# Designing a nanobody against PilT

The target is the twitching motility protein PilT from Lentisphaerota.

Target sequence: MKSIDTNILVRFLVGDDAAQAEIVRKTFERAERRGDSYFVCTAVVLELIWVLESVYELSGDEIRMSFEKMLQLPVLEFENRDIIAKLVESDRRHILDLPDLLIGLNAKIHGCDTTLTFDKKASGSTLFELLH

Starting nanobody, numbered sequentially along its chain: QVQLQESGGGLVQAGGSLKLSCTASGLTFSNYSMGWFRQIARKKREFVASISSVGGRTNYLDSVKGRFIISRDDAKNTLYLQMNSLKPEDTAVYYCAASFIFFAFGPPENFGYWGQGTQVTVSS

In silico complex, binder last:
């Protein structure tokens, strides 16, 4: 099984390079026919969220819906699907942005009680704790 | 087999309105971004409008903003283009297009499936 990096998912989601988007489409179709999948690590998920927000100016809702749809694709095998599901289900009025939410959730799954931060706003979440 | 079928074209006076429809079969419609393109004879297809498969995000050609409204009804597998305040320069063959890209817009190369087109003629 091979992994894919962030720019492959960007071409799949946004298609700002039509030639590369076509290559990605054909690659995923071949994998689906063969019953194969590609690994998507949590680091790529984090980078993808940042790129979609900062470069493509997608809203948090658009990003959540994109991940909800990607979870339904058998060609993609996410490192931790439970983290992705929690991102998708997160309250739109949540005080954490999506990258911080991912960071806090990932730490929690690895057995951490909280994540320390200097960000007073983030420390309002139970996932984070202000470092004094 | 994927099929896209446009309807609703015709002759209309300048300042008038027309609503185009495109029905899709052979695909899971809700998974596709949809778009409208137009073509004047022997010229390249021009992007008119698109609506994403995720979140209903729309994009419009600047010259049609405020006059044209793209929408979709996923339950009916149908894409629409409401065309208001029509001008003679809107005269073209209008094509429905579909893309697997979640937020497709821009050049025709981003769209993998096409209808056969419907003629819109706006008389002065």
């Amino acid at each position: 099984m091979k992994s894919i990096d962030t720019n492959i998912l960007v071409r799949f989601l946004v298609g700002d390079d039509a030639a590369q988007a076509e290559i990605v489409r054909k690659t995923f179709e071949r994998a689906e026919r063969r019953g194969d999948s590609y690994f998507v690590c949590t680091a790529v998920v984090l980078e993808l969220i940042w790129v979609l927000e900062s470069v493509y100016e997608l809203s948090g809702d658009e990003i959540r819906m994109s991940f909800e749809k990607m979870l339904q694709l058998p060609v993609l095998e996410f490192e931790n699907r439970d983290i992705i599901a929690k991102l998708v289900e997160s309250d739109r009025r949540h005080i954490l942005d999506l990258p911080d939410l991912l960071i806090g959730l990932n730490a929690k799954i690895h057995g951490c009680d909280t994540t320390l931060t200097f960000d007073k706003k983030a420390s309002g979440s139970t996932l984070f704790e202000l470092l004094h | 087999q994927v099929q896209l079928q446009e309807s609703g074209g015709g002759l209309v006076q300048a300042g008038g309105s027309l609503k185009l429809s495109c029905t899709a079969s052979g695909l899971t419609f809700s998974n596709y971004s949809m778009g409208w393109f137009r073509q004047i004879a022997r010229k390249k297809r021009e992007f008119v409008a698109s609506i994403s498969s995720v979140g209903g995000r729309t994009n419009y050609l600047d010259s049609v903003k405020g006059r044209f409204i793209i929408s979709r009804d996923d339950a009916k597998n149908t894409l629409y283009l409401q065309m208001n305040s029509l001008k003679p320069e809107d005269t073209a063959v209008y094509y429905c297009a579909a893309s697997f890209i979640f937020f497709a817009f821009g050049p025709p190369e981003n769209f993998g499936y096409w209808g056969q087109g419907t003629q819109v003629t706006v008389s002065s």

All structures and outcomes here come from computation rather than experiment, so every statement about binding is a prediction.

## Trial 1: I101L/F102W

In the binder's CDR3, Ile101 touches target Val14 and Gly15, while binder Phe102 sits among target Phe12, Leu13, Ser66, Lys69 and Met70. How do leucine and tryptophan compare?

Result: The calculation has no clear preference, so the starting design remains the parent, the best design so far. Leu101 trades target Val14 for Phe12, and Trp102 keeps the old contacts while reaching target Leu73. The larger ring appears tolerated, although the swaps could offset each other.

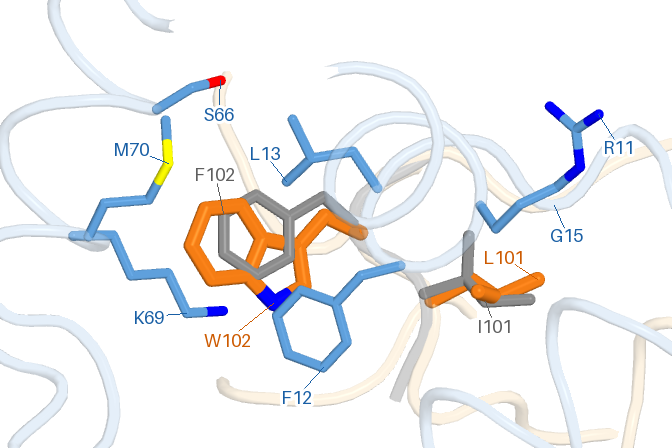
I101L/F102W, with old side chains in gray, new ones in orange, and target residues including Phe12, Leu13 and Met70 in blue. Each close-up shows one of several predicted models, with close polar atoms joined by dashes; the description keeps to bonds found in a majority of the models.

## Trial 2: F103W

Binder Phe103 rests against target Leu58 and Glu62 and shares a backbone hydrogen bond with target Leu13. What does a larger ring do here?

Result: The swap is strongly disfavored by the calculation, which finds no reliable placement for the binder. Tryptophan may be too bulky to fit while the two backbones stay paired.

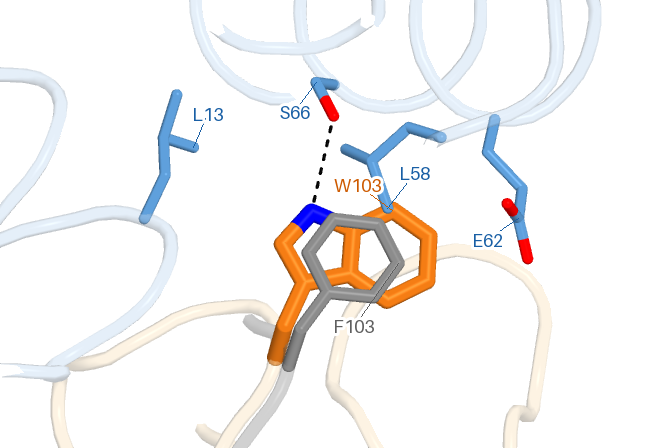
F103W beside target Leu13, Leu58, Glu62 and Ser66.

## Trial 3: R57E/F103Y

Arg57 in CDR2 forms a salt bridge with target Glu62 and, like binder Phe103, leans on target Leu58. What follows from reversing its charge and adding a hydroxyl to the Phe103 ring?

Result: This pair is heavily disfavored, and no convincing complex emerges. Glu57 would probably repel target Glu62, and burying the tyrosine hydroxyl could also be costly, but the effects cannot be separated.

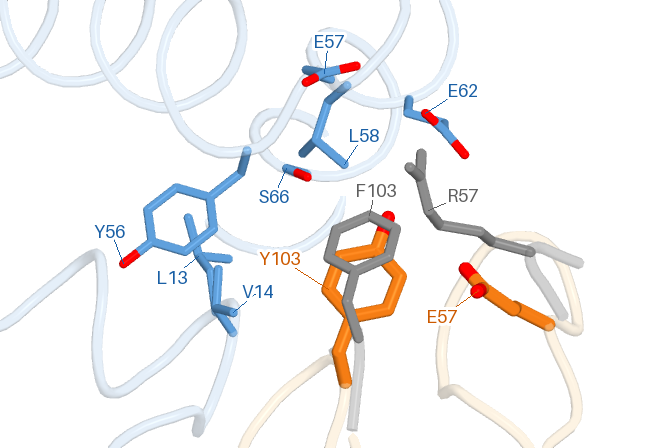
R57E/F103Y near target Leu13, Leu58 and Glu62.

## Trial 4: F102M

Binder Phe102 lies between target Phe12, Leu13 and the helix carrying Met70, with its backbone hydrogen-bonded to Leu13. How does flexible methionine fare there?

Result: The calculation disfavors it. Met102 misses target Met70 and moves its backbone bond to target Phe12, while binder Ser53 loses its hydrogen bond to target Lys69. Since phenylalanine and tryptophan both reach Met70, an aromatic ring probably fills this site more fully.

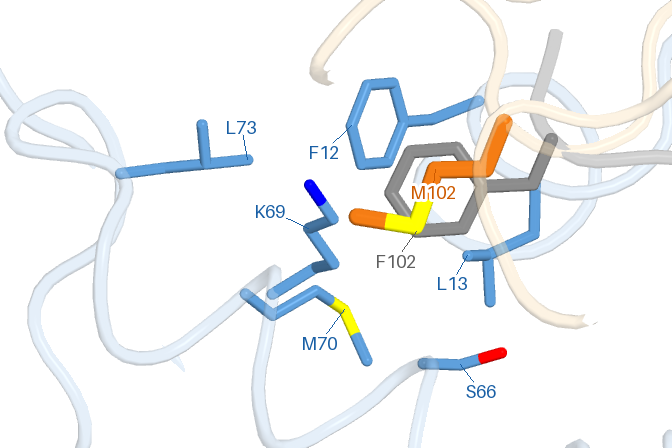
F102M among target Phe12, Leu13, Ser66, Lys69 and Met70.

## Trial 5: E109L

Glu109 in CDR3 only grazes target Ala18. What happens when leucine replaces this acid?

Result: Leucine is strongly disfavored, leaving the binder without a dependable docked position. So faint an original contact does not explain this; glutamate may help maintain the loop's shape.

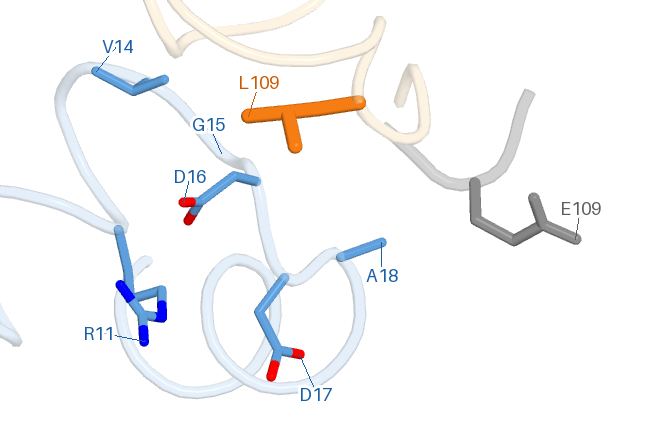
E109L laid onto the parent's pose, near target Asp16, Asp17 and Ala18.

## Trial 6: N31D

Asn31 in CDR1 lies against target Lys69, with a backbone hydrogen bond between them. What is the effect of aspartate, similar in shape but negatively charged?

Result: N31D is favored by the calculation and joins the parent. Asp31 makes the same contacts as asparagine. Attraction to the positive lysine is a plausible reason, although no salt bridge appears in this model.

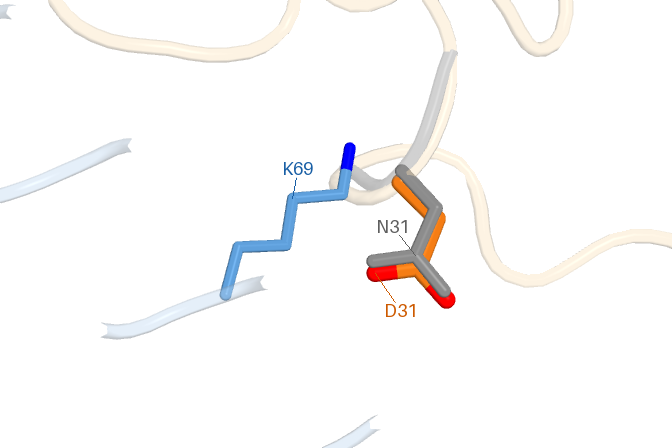
N31D next to target Lys69.

## Trial 7: D31N/P107L

Binder Asp31 engages target Lys69, and Pro107 in CDR3 brushes target Ala18. How does restoring asparagine while replacing the proline with leucine turn out?

Result: The combination is disfavored, so the parent keeps Asp31. Asn31 now scarcely meets target Lys69, which gains a backbone hydrogen bond with binder Ser30, and Leu107 has no consistent target contact. Undoing the previous swap probably contributes, but losing proline's rigidity may matter too.

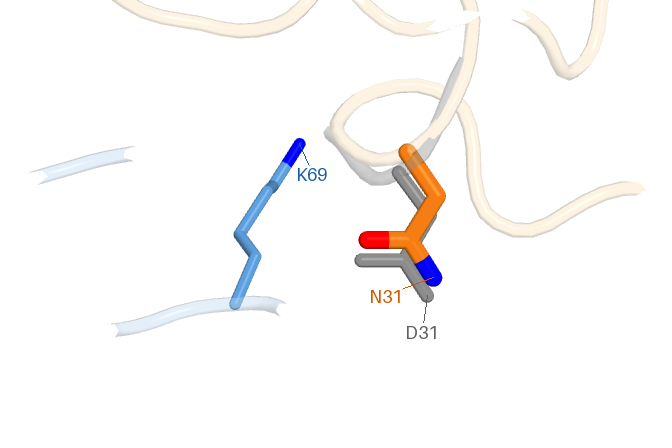
D31N beside target Lys69.

## Trial 8: G55S/F105Y

Gly55 in CDR2 lightly touches target Met65, and Phe105 in CDR3 just reaches target Val14. What comes of placing a hydroxyl at each position?

Result: The calculation disfavors the pair. Ser55 touches and hydrogen-bonds to target Glu62, while Tyr105 skims target Val14 and Asp16. Binder Ile101 adds contact with target Phe12 and Leu13, and binder Phe103 with Leu13. These gains do not explain the outcome; giving up glycine's backbone freedom is one possible cost.

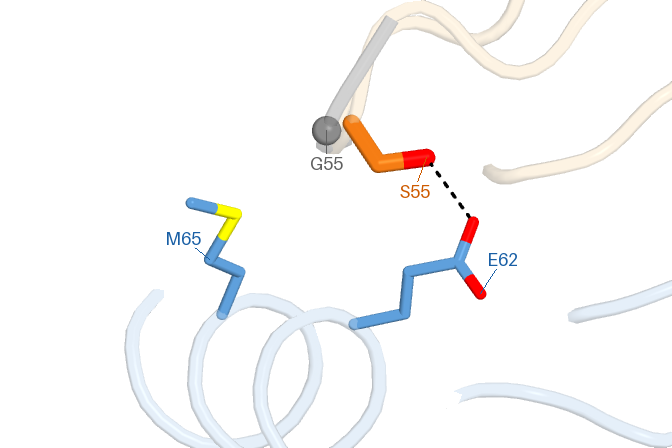
G55S with target Glu62 and Met65.

## Trial 9: I101E

Binder Ile101 lies against target Val14 and Gly15. How does glutamate do in its place?

Result: It is disfavored by a wide margin, with no trustworthy arrangement of the complex. A carboxylate on this largely nonpolar patch would probably shed water without gaining a compensating partner.

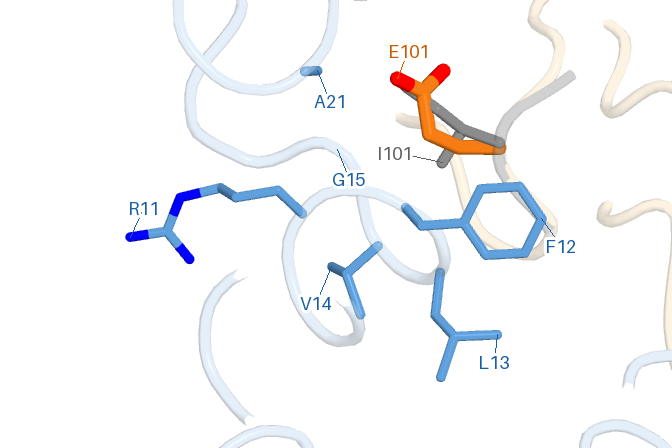
I101E near target Phe12, Leu13, Val14 and Gly15.

## Trial 10: G55P

Binder Gly55 makes only glancing contact with target Met65. What if rigid proline takes this position?

Result: Proline is disfavored by the calculation. It settles against Met65, and target Lys69 gains a salt bridge with binder Asp31, a backbone hydrogen bond with binder Ser30 and contact with binder Val54. However, that lysine loses its earlier hydrogen bonds with binder Asp31 and Ser53, and binder Asn110 leaves target Ala18. Stiffening CDR2 seems to disturb the wider fit.

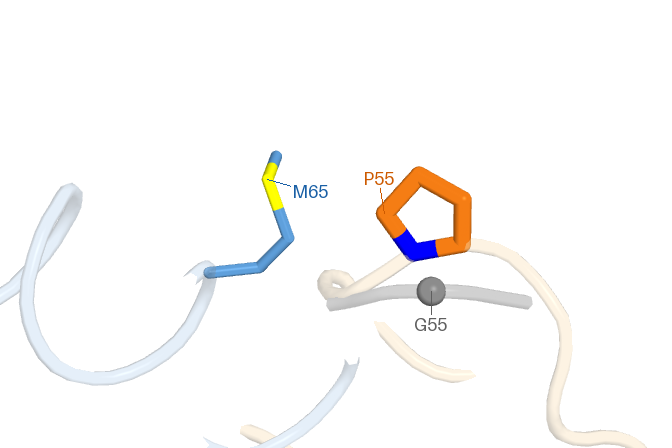
G55P beside target Met65.

## Trial 11: I101L/F105R

Binder Ile101 contacts target Val14 and Gly15, whereas binder Phe105 hardly reaches Val14. What do leucine and arginine, respectively, do together?

Result: The calculation favors this variant, which becomes the parent. Leu101 spans target Phe12, Leu13, Val14 and Gly15, binder Phe100 gains target Ala21, and Arg105 makes no persistent target contact. Leucine may fit the patch more closely, and arginine may suit an exposed position, but neither swap is tested alone.

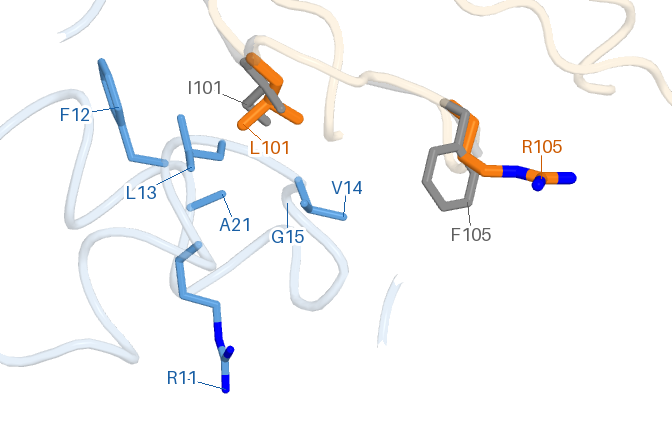
I101L/F105R with target Phe12, Leu13, Val14, Gly15 and Ala21.

## Trial 12: F100I/L101I

Binder Phe100 covers target Phe12, Ala21 and Arg25, and its neighbor Leu101 runs along target Phe12 to Gly15. How does isoleucine at both positions compare?

Result: The double swap is disfavored. Ile100 loses target Ala21 and Ile101 loses target Leu13. Binder Arg57 and Phe103 no longer press against target Glu62, though binder Pro107 gains contact with target Ala18. Side chains that branch close to the backbone may cover this surface less well, but either swap could be responsible.

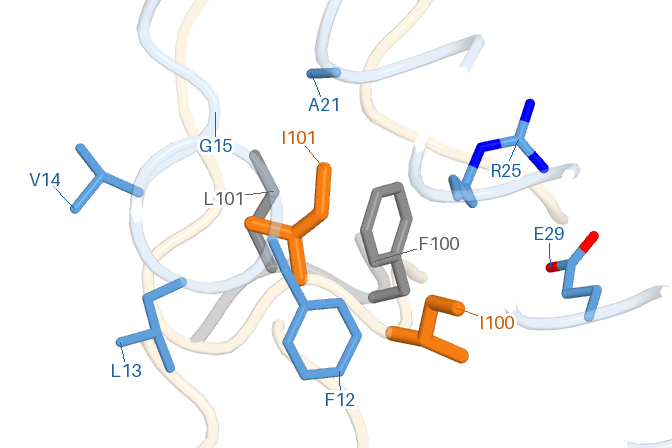
F100I/L101I near target Phe12, Leu13, Ala21 and Arg25.

## Trial 13: G55K/N110R

Binder Gly55 grazes target Met65, while Asn110 in CDR3 hydrogen-bonds to the backbone of target Gly15 and touches target Ala18. What do long, positive side chains do at these sites?

Result: They are strongly disfavored, and the calculation cannot place the binder with confidence. Arginine may overshoot the short hydrogen bond, or lysine may strain a turn that relies on glycine, or both.

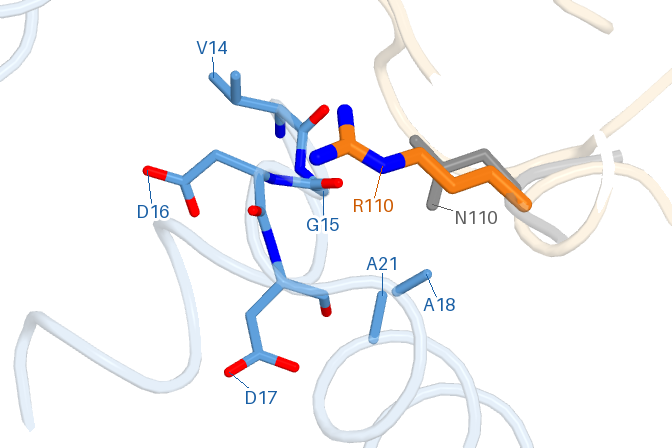
N110R laid onto the parent's pose, near target Gly15, Asp16 and Ala18.

## Trial 14: P107D

Binder Pro107 sits at the rim of the interface, just meeting target Ala18. What does aspartate change?

Result: P107D is favored by the calculation and is carried into the parent. Asp107 also only brushes Ala18, so the contacts leave the gain unexplained. Better hydration or altered loop flexibility might contribute.

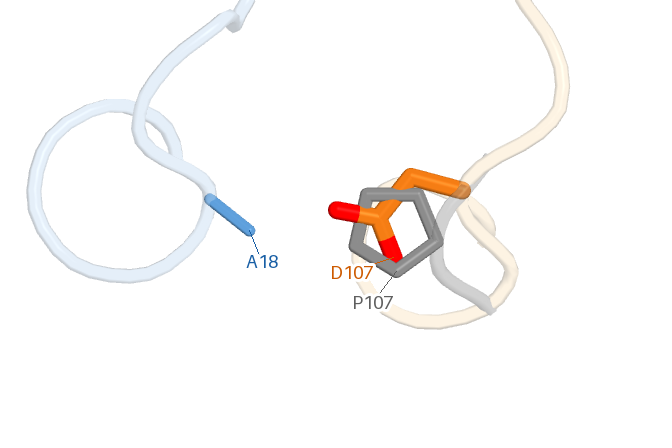
P107D next to target Ala18.

## Trial 15: R57Y

Binder Arg57 rests on target Leu58 and pairs its charge with target Glu62. How does tyrosine perform there?

Result: The calculation sharply disfavors it and yields no credible bound structure. Neutral tyrosine cannot make the salt bridge, a likely cause that also fits the outcome with glutamate in trial 3.

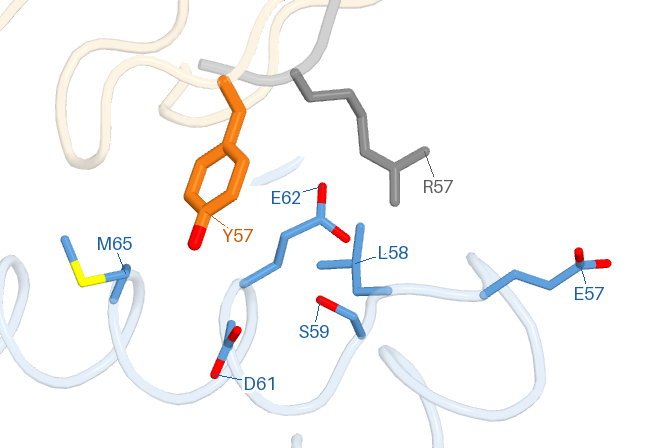
R57Y beside target Leu58, Glu62 and Met65.

## Trial 16: V54L

Val54 in CDR2 sits against target Met65. What difference does leucine's extra carbon make?

Result: V54L is heavily disfavored, with no well-defined complex predicted. Both residues are hydrophobic, so size or shape is the probable cause: there may be little room against the target helix.

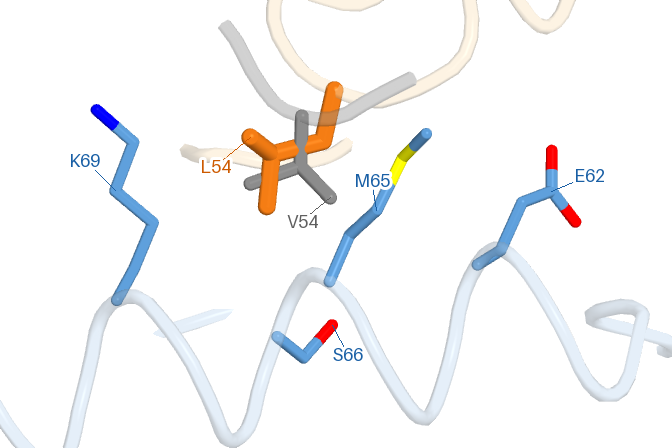
V54L near target Glu62, Met65, Ser66 and Lys69.

## The final design and the target's preferences

The best design is the variant from trial 14, carrying N31D/I101L/F105R/P107D. It is strongly favored over the starting nanobody, and its interface is predicted with confidence.

Final sequence: QVQLQESGGGLVQAGGSLKLSCTASGLTFSDYSMGWFRQIARKKREFVASISSVGGRTNYLDSVKGRFIISRDDAKNTLYLQMNSLKPEDTAVYYCAASFLFFARGDPENFGYWGQGTQVTVSS

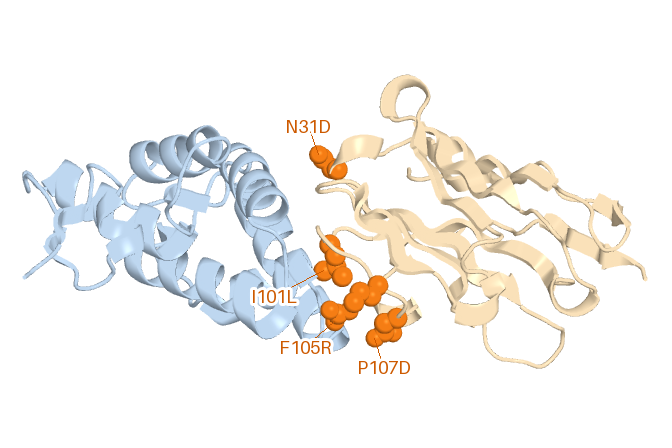
The whole final complex, with the target pale blue, the binder pale orange and the N31D/I101L/F105R/P107D side chains as orange spheres.

The predictions favor a hydrophobic CDR3 core of Phe100, Leu101, Phe102 and Phe103, which covers target Phe12 to Gly15 and the adjoining helices. The last two also hydrogen-bond through their backbones to target Leu13. Position 102 appears to need an aromatic ring and may accept tryptophan, whereas position 103 does best with phenylalanine.

Around that core, the models favor positive Arg57 opposite target Glu62, compact Val54 on target Met65, and acidic Asp31 beside target Lys69. Small polar Ser53 and Asn110 supply hydrogen bonds to target Lys69 and Gly15, though neither is tested alone. At the binder's rim, the favored design keeps Gly55 and carries charged Arg105, Asp107 and Glu109.

For predicted binding, the changes to avoid in the binder are extra bulk at 54 or 103, an acid at 101, methionine at 102, leucine at 109, and replacement of Gly55 or Arg57.